# Varying a minibinder against a bacterial dioxygenase subunit

A tyrosine on a strand anchors one surface of the bacterial aromatic-ring-hydroxylating dioxygenase subunit beta, in a site that also includes hydrophobic loops and a highly charged helix. A 64-residue minibinder was modelled against this site, using mainly its third helix with help from its first.

Target sequence: MVSYLEHCRAIDELLGLYALVVDGQEWERWPALFAEDCYYAVVSIENVEQDLPLAYMLDDSRERILDRVKFVREVWAGTVEPYRTRHSIQRTMTMDLGSGVYEVQANFLVGYTLGDGTAGMLAMGHYEDQIAVGEEGALFLRKVVYLDNVPPRYLIYPL

Starting binder: MRMVRAFIRRAQRARTAQEISDVIDAVQRYLRENPVSGQEQRAFGTMLNRLEDKRYYARLREQR

Modelled complex:
């Protein structure tokens, strides 16, 4: 029987790869982190607590995930000052939902650095993810980014 | 917060790139002409970020 620990390792590898892909701006690889039937959203915790149906980003299909890569390259890359990101992600909860699917929570911090070396905190909060673990590794079925802060700059890239 | 919720409903109904542009313009005009609380400012900020996404996706659909 593949152990829970082996699946947690695969989950941790996916979370690390996520940070690598996003921080490396390897946008062609970002959709490959998701399963065929997938969901990605970025929401404010404040808005959720106030029962406001708002999101910064909402990609409720694979087509939207693919279109986000186009959006990043074609629309937003030219409208704001370029910056580099650095993710720090710590998995905090893993729950077996059966059939290789896990509910996963993780804390995150994302820093930014501008071309002149100026740096700051871009985003902080937690992920609520559903992750499928199979023989070829783990994929996101669902990723929801819950933001604690108001980002000091317009959000261009996936968090 | 009443106006935030009204604009949310309007944003949800907008489907074409032009309809979405009209909502963006209306939100920006409302913010120019009206004082809003910090909470309202933040909610409208989230909404504008989302509407840019939504408009881009609408434009892609309309070109297909």
């Amino acid at each position: 029987m593949v152990s829970y620990l082996e699946h947690c390792r695969a989950i941790d590898e996916l979370l690390g790869l996520y940070a690598l892909v996003v921080d490396g701006q390897e946008w062609e690889r970002w959709p490959a982190l998701f399963a065929e039937d997938c969901y990605y959203a970025v929401v404010s915790i404040e808005n959720v607590e106030q029962d406001l149906p708002l999101a910064y980003m909402l990609d409720d299909s694979r087509e939207r995930i693919l279109d986000r890569v186009k959006f990043v390259r074609e629309v937003w890359a030219g409208t704001v000052e370029p910056y580099r990101t650095r993710h720090s992600i710590q998995r905090t909860m893993t729950m077996d939902l059966g059939s290789g699917v896990y509910e996963v929570q993780a804390n995150f911090l994302v820093g930014y650095t501008l071309g002149d070396g100026t740096a700051g905190m871009l985003a902080m909060g937690h992920y609520e993810d559903q992750i499928a673990v199979g023989e070829e590794g783990a994929l996101f079925l669902r990723k929801v980014v819950y933001l604690d802060n108001v980002p000091p700059r317009y959000l261009i890239y996936p968090l | 917060m009443r106006m935030v919720r009204a604009f949310i409903r309007r944003a949800q109904r907008a489907r074409t790139a032009q309809e979405i542009s009209d909502v963006i313009d209306a939100v920006q005009r409302y913010l120019r002409e009206n004082p809003v609380s910090g909470q309202e400012q933040r909610a409208f900020g989230t909404m504008l970020n989302r509407l840019e996404d939504k408009r881009y996706y609408a434009r892609l659909r309309e070109q297909r």

All structures and binding outcomes here were predicted by computation, not measured. Each variant was compared with the parent sequence, the best design at that point.

## 1. Thr46 to Phe

Thr46 to Phe, applied to the binder's third helix, yielded a looser predicted binder. Threonine had hydrogen-bonded to target Asn47 and rested against Leu54, Ala55 and Tyr56. Phenylalanine touched only target Ser44 and Tyr56, suggesting that a small polar group fitted better.

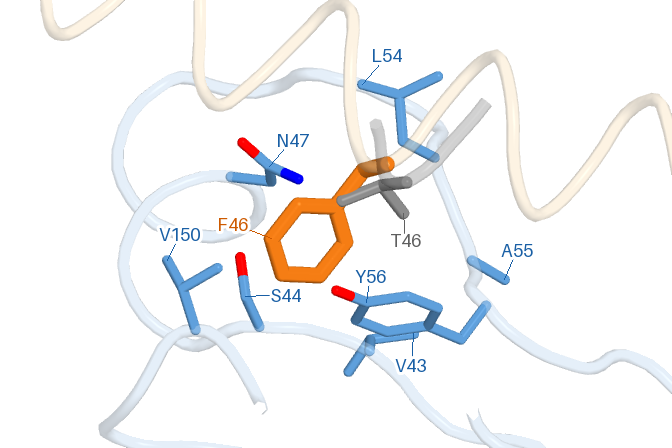
Thr46 to Phe, with the old side chain gray, the new one orange, and target residues including Ser44, Asn47 and Tyr56 blue. Here and below, any dashes link polar atoms that lie close in one sampled model; only those that persist from model to model count as bonds in the text.

## 2. Asn49 to Gln

Against the parent sequence, the Asn49 to Gln variant won on predicted affinity. Both amides lay against target Tyr56 and Tyr154, but the hydrogen bond moved from the backbone of Tyr56 to that of Leu155. Glutamine's extra length probably helped it reach this loop, and the change was kept.

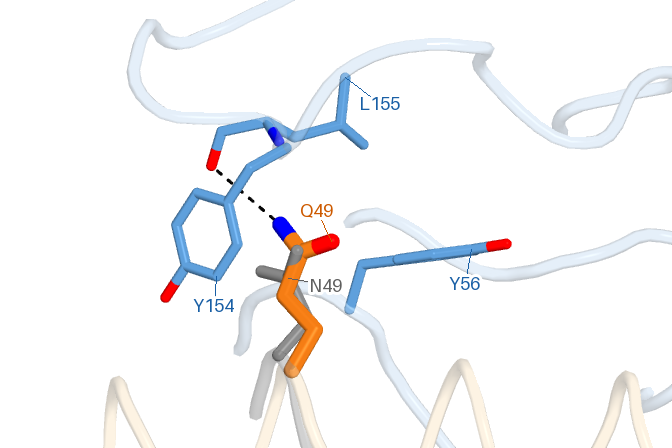
Asn49 to Gln beside target Tyr56, Tyr154 and Leu155.

## 3. Met47 to Val

With Met47 to Val, predicted binding suffered badly. Either residue touched target Leu54 from the third helix, so the contacts did not readily explain the large drop. Short, branched valine may have covered the leucine less fully, and it generally suits helices less well.

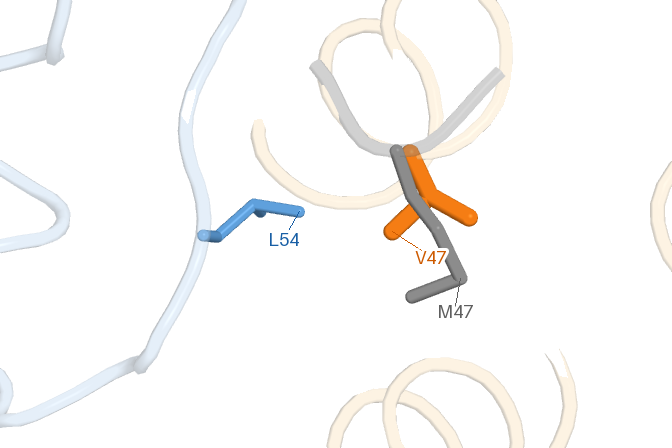
Met47 to Val beside target Leu54.

## 4. Tyr56 to Arg

Changing binder Tyr56 to Arg seemed binding-neutral in the model. Tyrosine had leaned on Phe71 and hydrogen-bonded to Glu74 in the target's charged helix. Arginine retained only the Phe71 contact, implying that the hydrogen bond was dispensable. The parent sequence kept tyrosine.

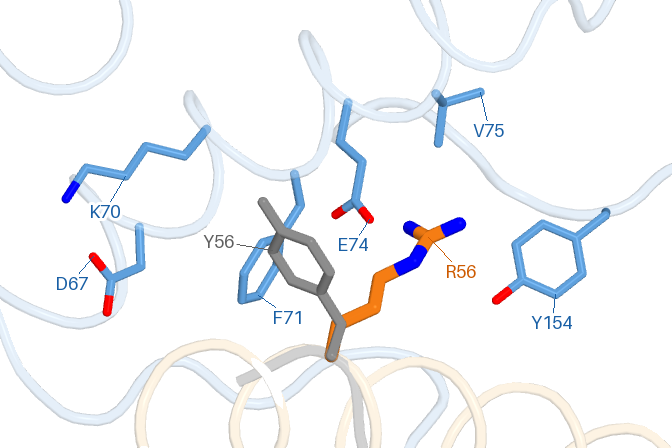
Binder Tyr56 to Arg near target Lys70, Phe71 and Glu74.

## 5. Arg64 to Leu

Arg64 to Leu, at the binder's C-terminus, yielded predicted binding equivalent to the parent sequence. Arginine had formed a salt bridge with target Glu63 while sitting near positive Lys70; leucine made no lasting contact. Losing an attraction and a repulsion may have balanced out, and arginine stayed.

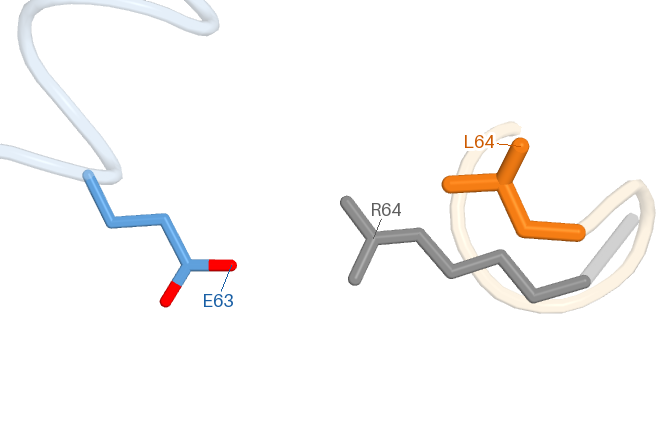
Binder Arg64 to Leu near target Glu63.

## 6. Asp53 to Asn

The Asp53 to Asn variant beat the parent sequence on predicted affinity. Midway along the third helix, aspartate had paired with target Arg68 but lay close to negative Asp59. Asparagine held Arg68 through a hydrogen bond and touched Phe71, probably relieving repulsion without losing its partner. It was carried forward.

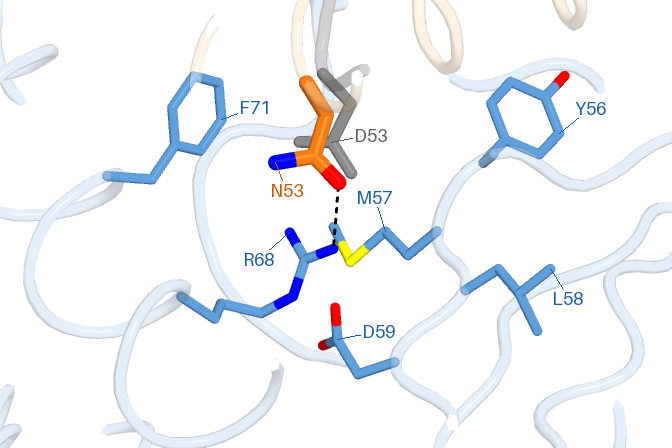
Asp53 to Asn among target Asp59, Arg68 and Phe71.

## 7. Arg42 to Asn

With Arg42 to Asn, early in the third helix, modelled binding suffered greatly. A salt bridge to target Glu46 gave way to hydrogen bonds with Ser44 and Glu46, while contact with Val150 remained. Neutral bonds apparently could not replace the charge pair.

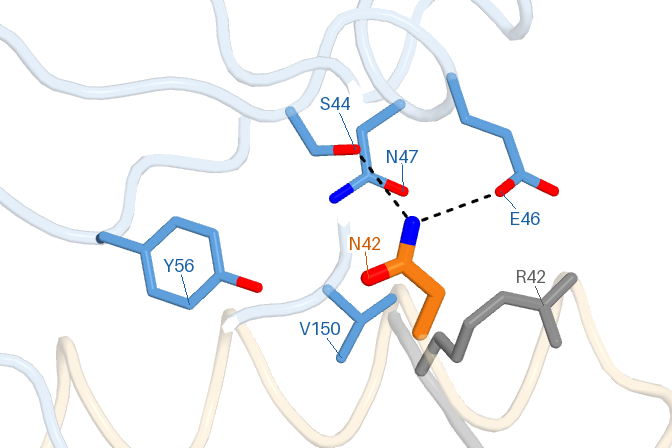
Arg42 to Asn near target Ser44, Glu46 and Val150.

## 8. Leu60 to Tyr

Leu60 to Tyr seemed to hurt predicted binding severely. Leucine had rested on target Asp67, whereas tyrosine hydrogen-bonded to Glu74. Bonds from binder Asn53 to target Arg68 and binder Tyr57 to target Asp59 disappeared, suggesting that the larger ring unsettled the helix's fit.

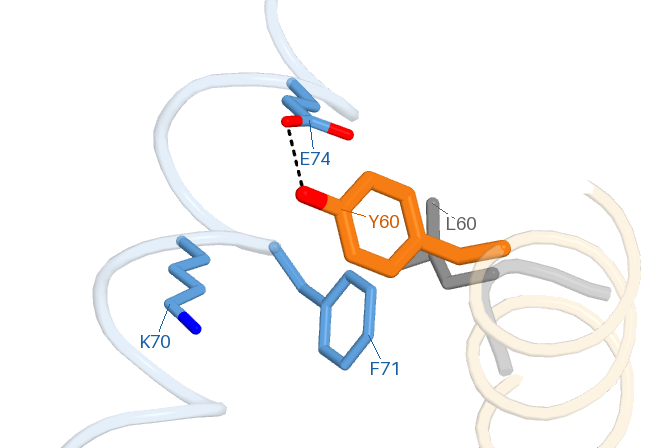
Leu60 to Tyr near target Lys70, Phe71 and Glu74, with the old binder laid onto the new pose.

## 9. Gln39 to Arg

Gln39 to Arg yielded a binder predicted to match the parent sequence and was not kept. Arginine preserved contact with target Gln50 and added a salt bridge to Glu46. That perhaps offered little because binder Arg42 already engaged the same glutamate.

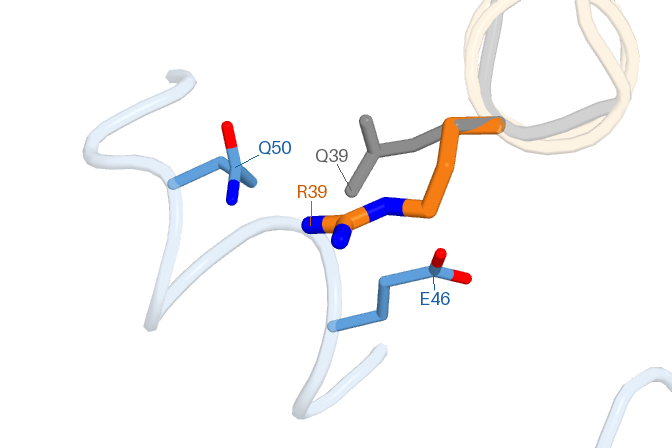
Gln39 to Arg beside target Glu46 and Gln50.

## 10. Tyr57 to Asp

Against the parent sequence, the Tyr57 to Asp variant lost on predicted affinity. Tyrosine had hydrogen-bonded to target Asp59 and the Arg64 backbone, lying along Arg64, Asp67 and Arg68. Aspartate surrendered these contacts and put negative charge near Asp67; both effects probably contributed.

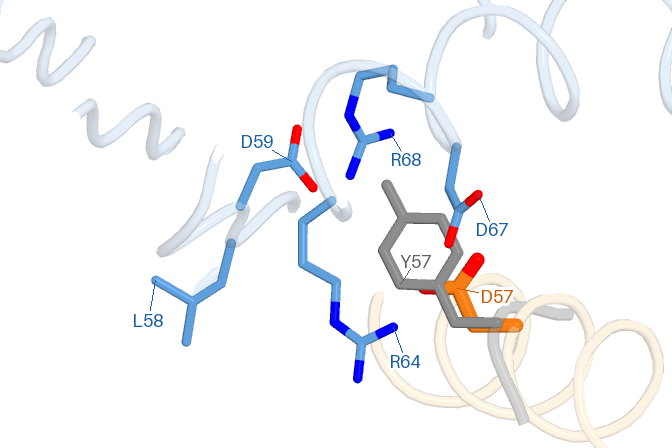
Tyr57 to Asp among target Asp59, Arg64, Asp67 and Arg68.

## 11. Lys54 to Glu

With Lys54 to Glu, predicted binding improved. This third-helix lysine had no stable partner on the target, but glutamate formed a salt bridge with target Arg64. Reversing the charge likely suited an arginine that otherwise faced positive binder residues. Glu54 joined the parent sequence.

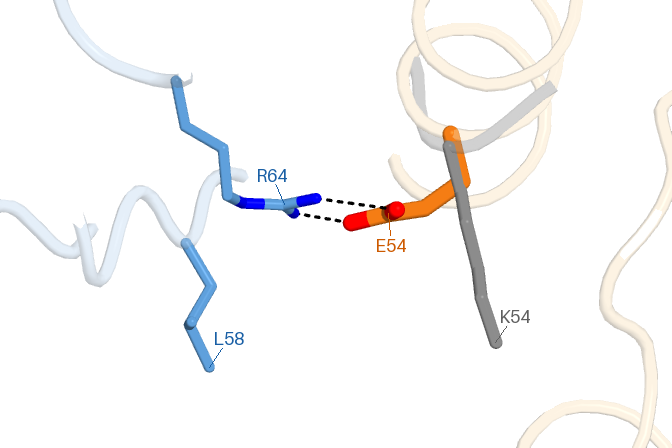
Lys54 to Glu near target Leu58 and Arg64.

## 12. Tyr57 to Asp, alongside Glu54

Tyr57 to Asp, repeated on the updated parent sequence, seemed to hurt predicted binding greatly. Aspartate formed a salt bridge with target Arg64 this time, but still sat near Asp67. The bridge evidently could not replace tyrosine's packing and its hydrogen bonds to target Asp59 and Arg68.

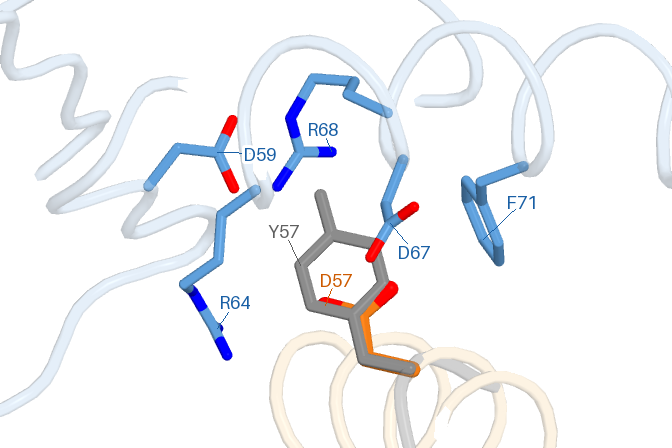
Tyr57 to Asp with target Asp59, Arg64, Asp67, Arg68 and Phe71.

## 13. Asn53 to His

Asn53 to His yielded a looser binder in the model. Histidine kept the contacts with target Arg68 and Phe71 and added Met57. However, neighbouring binder Tyr57 lost hydrogen bonds to the target's helical backbone, so the bulkier side chain may have disturbed it.

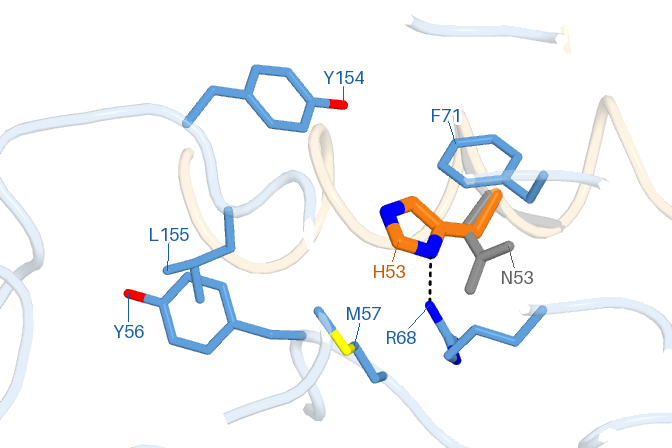
Asn53 to His near target Met57, Arg68 and Phe71.

## 14. Arg50 to Gln

The Arg50 to Gln variant tied with the parent sequence on predicted affinity. Arginine had stretched across target Ala55, Tyr56 and Leu58, close to positive Arg64. Glutamine touched only Ala55, hydrogen-bonding to its backbone. Reduced repulsion and the new bond possibly offset the lost packing. Arginine was retained.

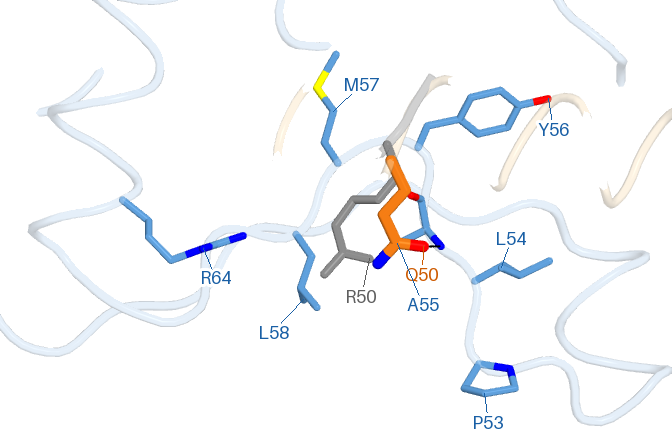
Arg50 to Gln beside target Ala55, Tyr56, Leu58 and Arg64.

## 15. Arg64 to His

With binder Arg64 changed to His, computed binding suffered. In this parent sequence, arginine bridged to target Asp67 as well as Glu63, while histidine found no steady partner. Leucine had also lost contact, without penalty, in an earlier background, so the explanation remained uncertain.

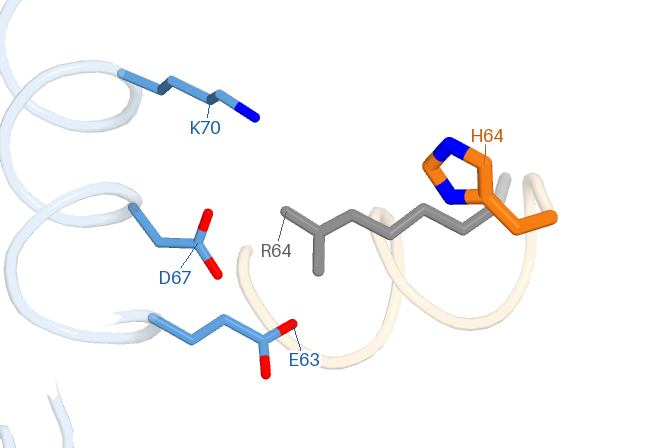
Binder Arg64 to His near target Glu63, Asp67 and Lys70.

## 16. Tyr57 to Trp

Tyr57 to Trp seemed to weaken predicted binding sharply. Tryptophan settled against target Asp67, Lys70 and Phe71, abandoning tyrosine's hydrogen bonds to Asp59, Arg68 and the helical backbone. Together with the aspartate variants, this suggested that the position needed tyrosine's particular shape and hydroxyl.

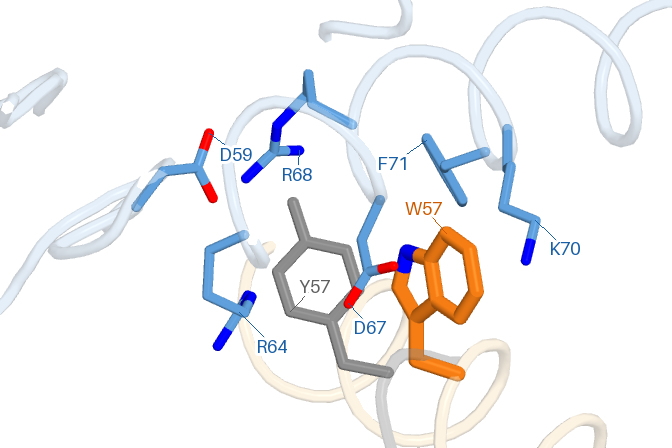
Tyr57 to Trp among target Asp59, Asp67, Arg68, Lys70 and Phe71.

## 17. Arg5 to Tyr

Arg5 to Tyr, applied to the binder's first helix, yielded a looser predicted binder. Both residues touched target Leu52, but only arginine hydrogen-bonded to the backbone of Gln50 and Asp51. Binder Val4 and Ile8 also lost contact with Leu52, so arginine probably helped secure this target loop.

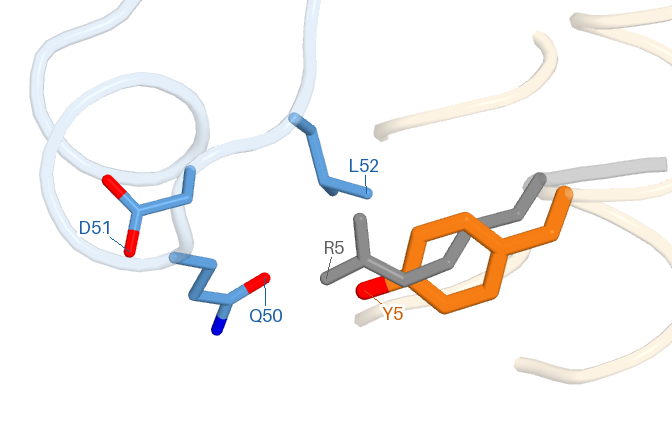
Arg5 to Tyr beside target Gln50, Asp51 and Leu52.

## 18. Leu60 to Asn

Against the parent sequence, the Leu60 to Asn variant lost on predicted affinity. Asparagine gave up leucine's contact with target Asp67, and binder Tyr57 lost its bond to target Asp59, as it had with tyrosine here. Leucine may therefore have helped position Tyr57.

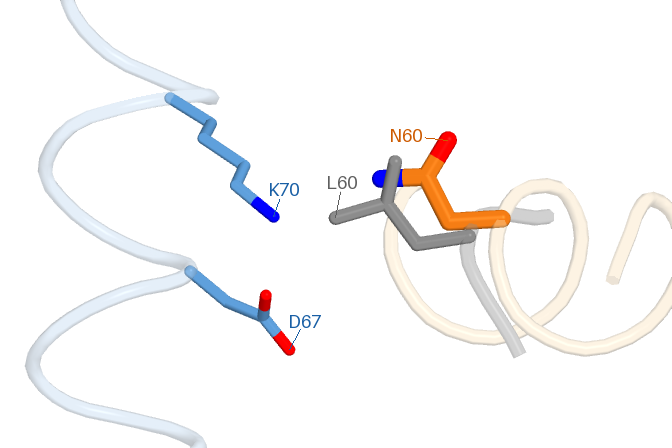
Leu60 to Asn near target Asp67 and Lys70.

## What the predictions favored

The best design combined Asn49 to Gln, Asp53 to Asn and Lys54 to Glu. It ranked far above the start in predicted binding, with a confidently modelled interface.

Final binder: MRMVRAFIRRAQRARTAQEISDVIDAVQRYLRENPVSGQEQRAFGTMLQRLENERYYARLREQR

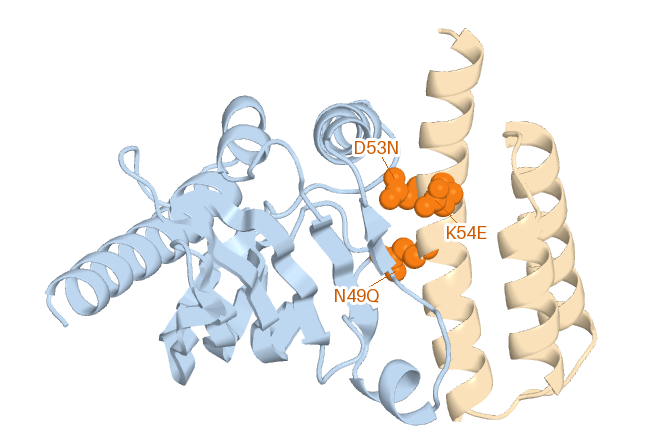
The final complex, with the target pale blue, the binder pale orange, and binder Gln49, Asn53 and Glu54 as orange spheres.

Along the target's charged helix, the predictions favored binder Tyr57 for combined packing and hydrogen bonding, supported by medium-sized, hydrophobic Leu60. They preferred a small neutral amide at binder position 53, near target Asp59 and Arg68, and an acid at 54, facing target Arg64.

Across the rest of the site, they favored binder Arg42 opposite target Glu46, small polar Thr46, and flexible Met47 over target Leu54. The binder's long hydrogen-bonding side chains, Gln49 and Arg5, suited the backbone of the target's loops.

Binder positions 39, 50 and 56 tolerated the replacements tried, while 64 gave mixed results. The predictions argued against bulkier rings at 46, 53, 57 and 60, shorter side chains at 42 and 47, and acids facing target Asp59 or Asp67. They generally did not reward a new contact that came at the expense of those around Tyr57.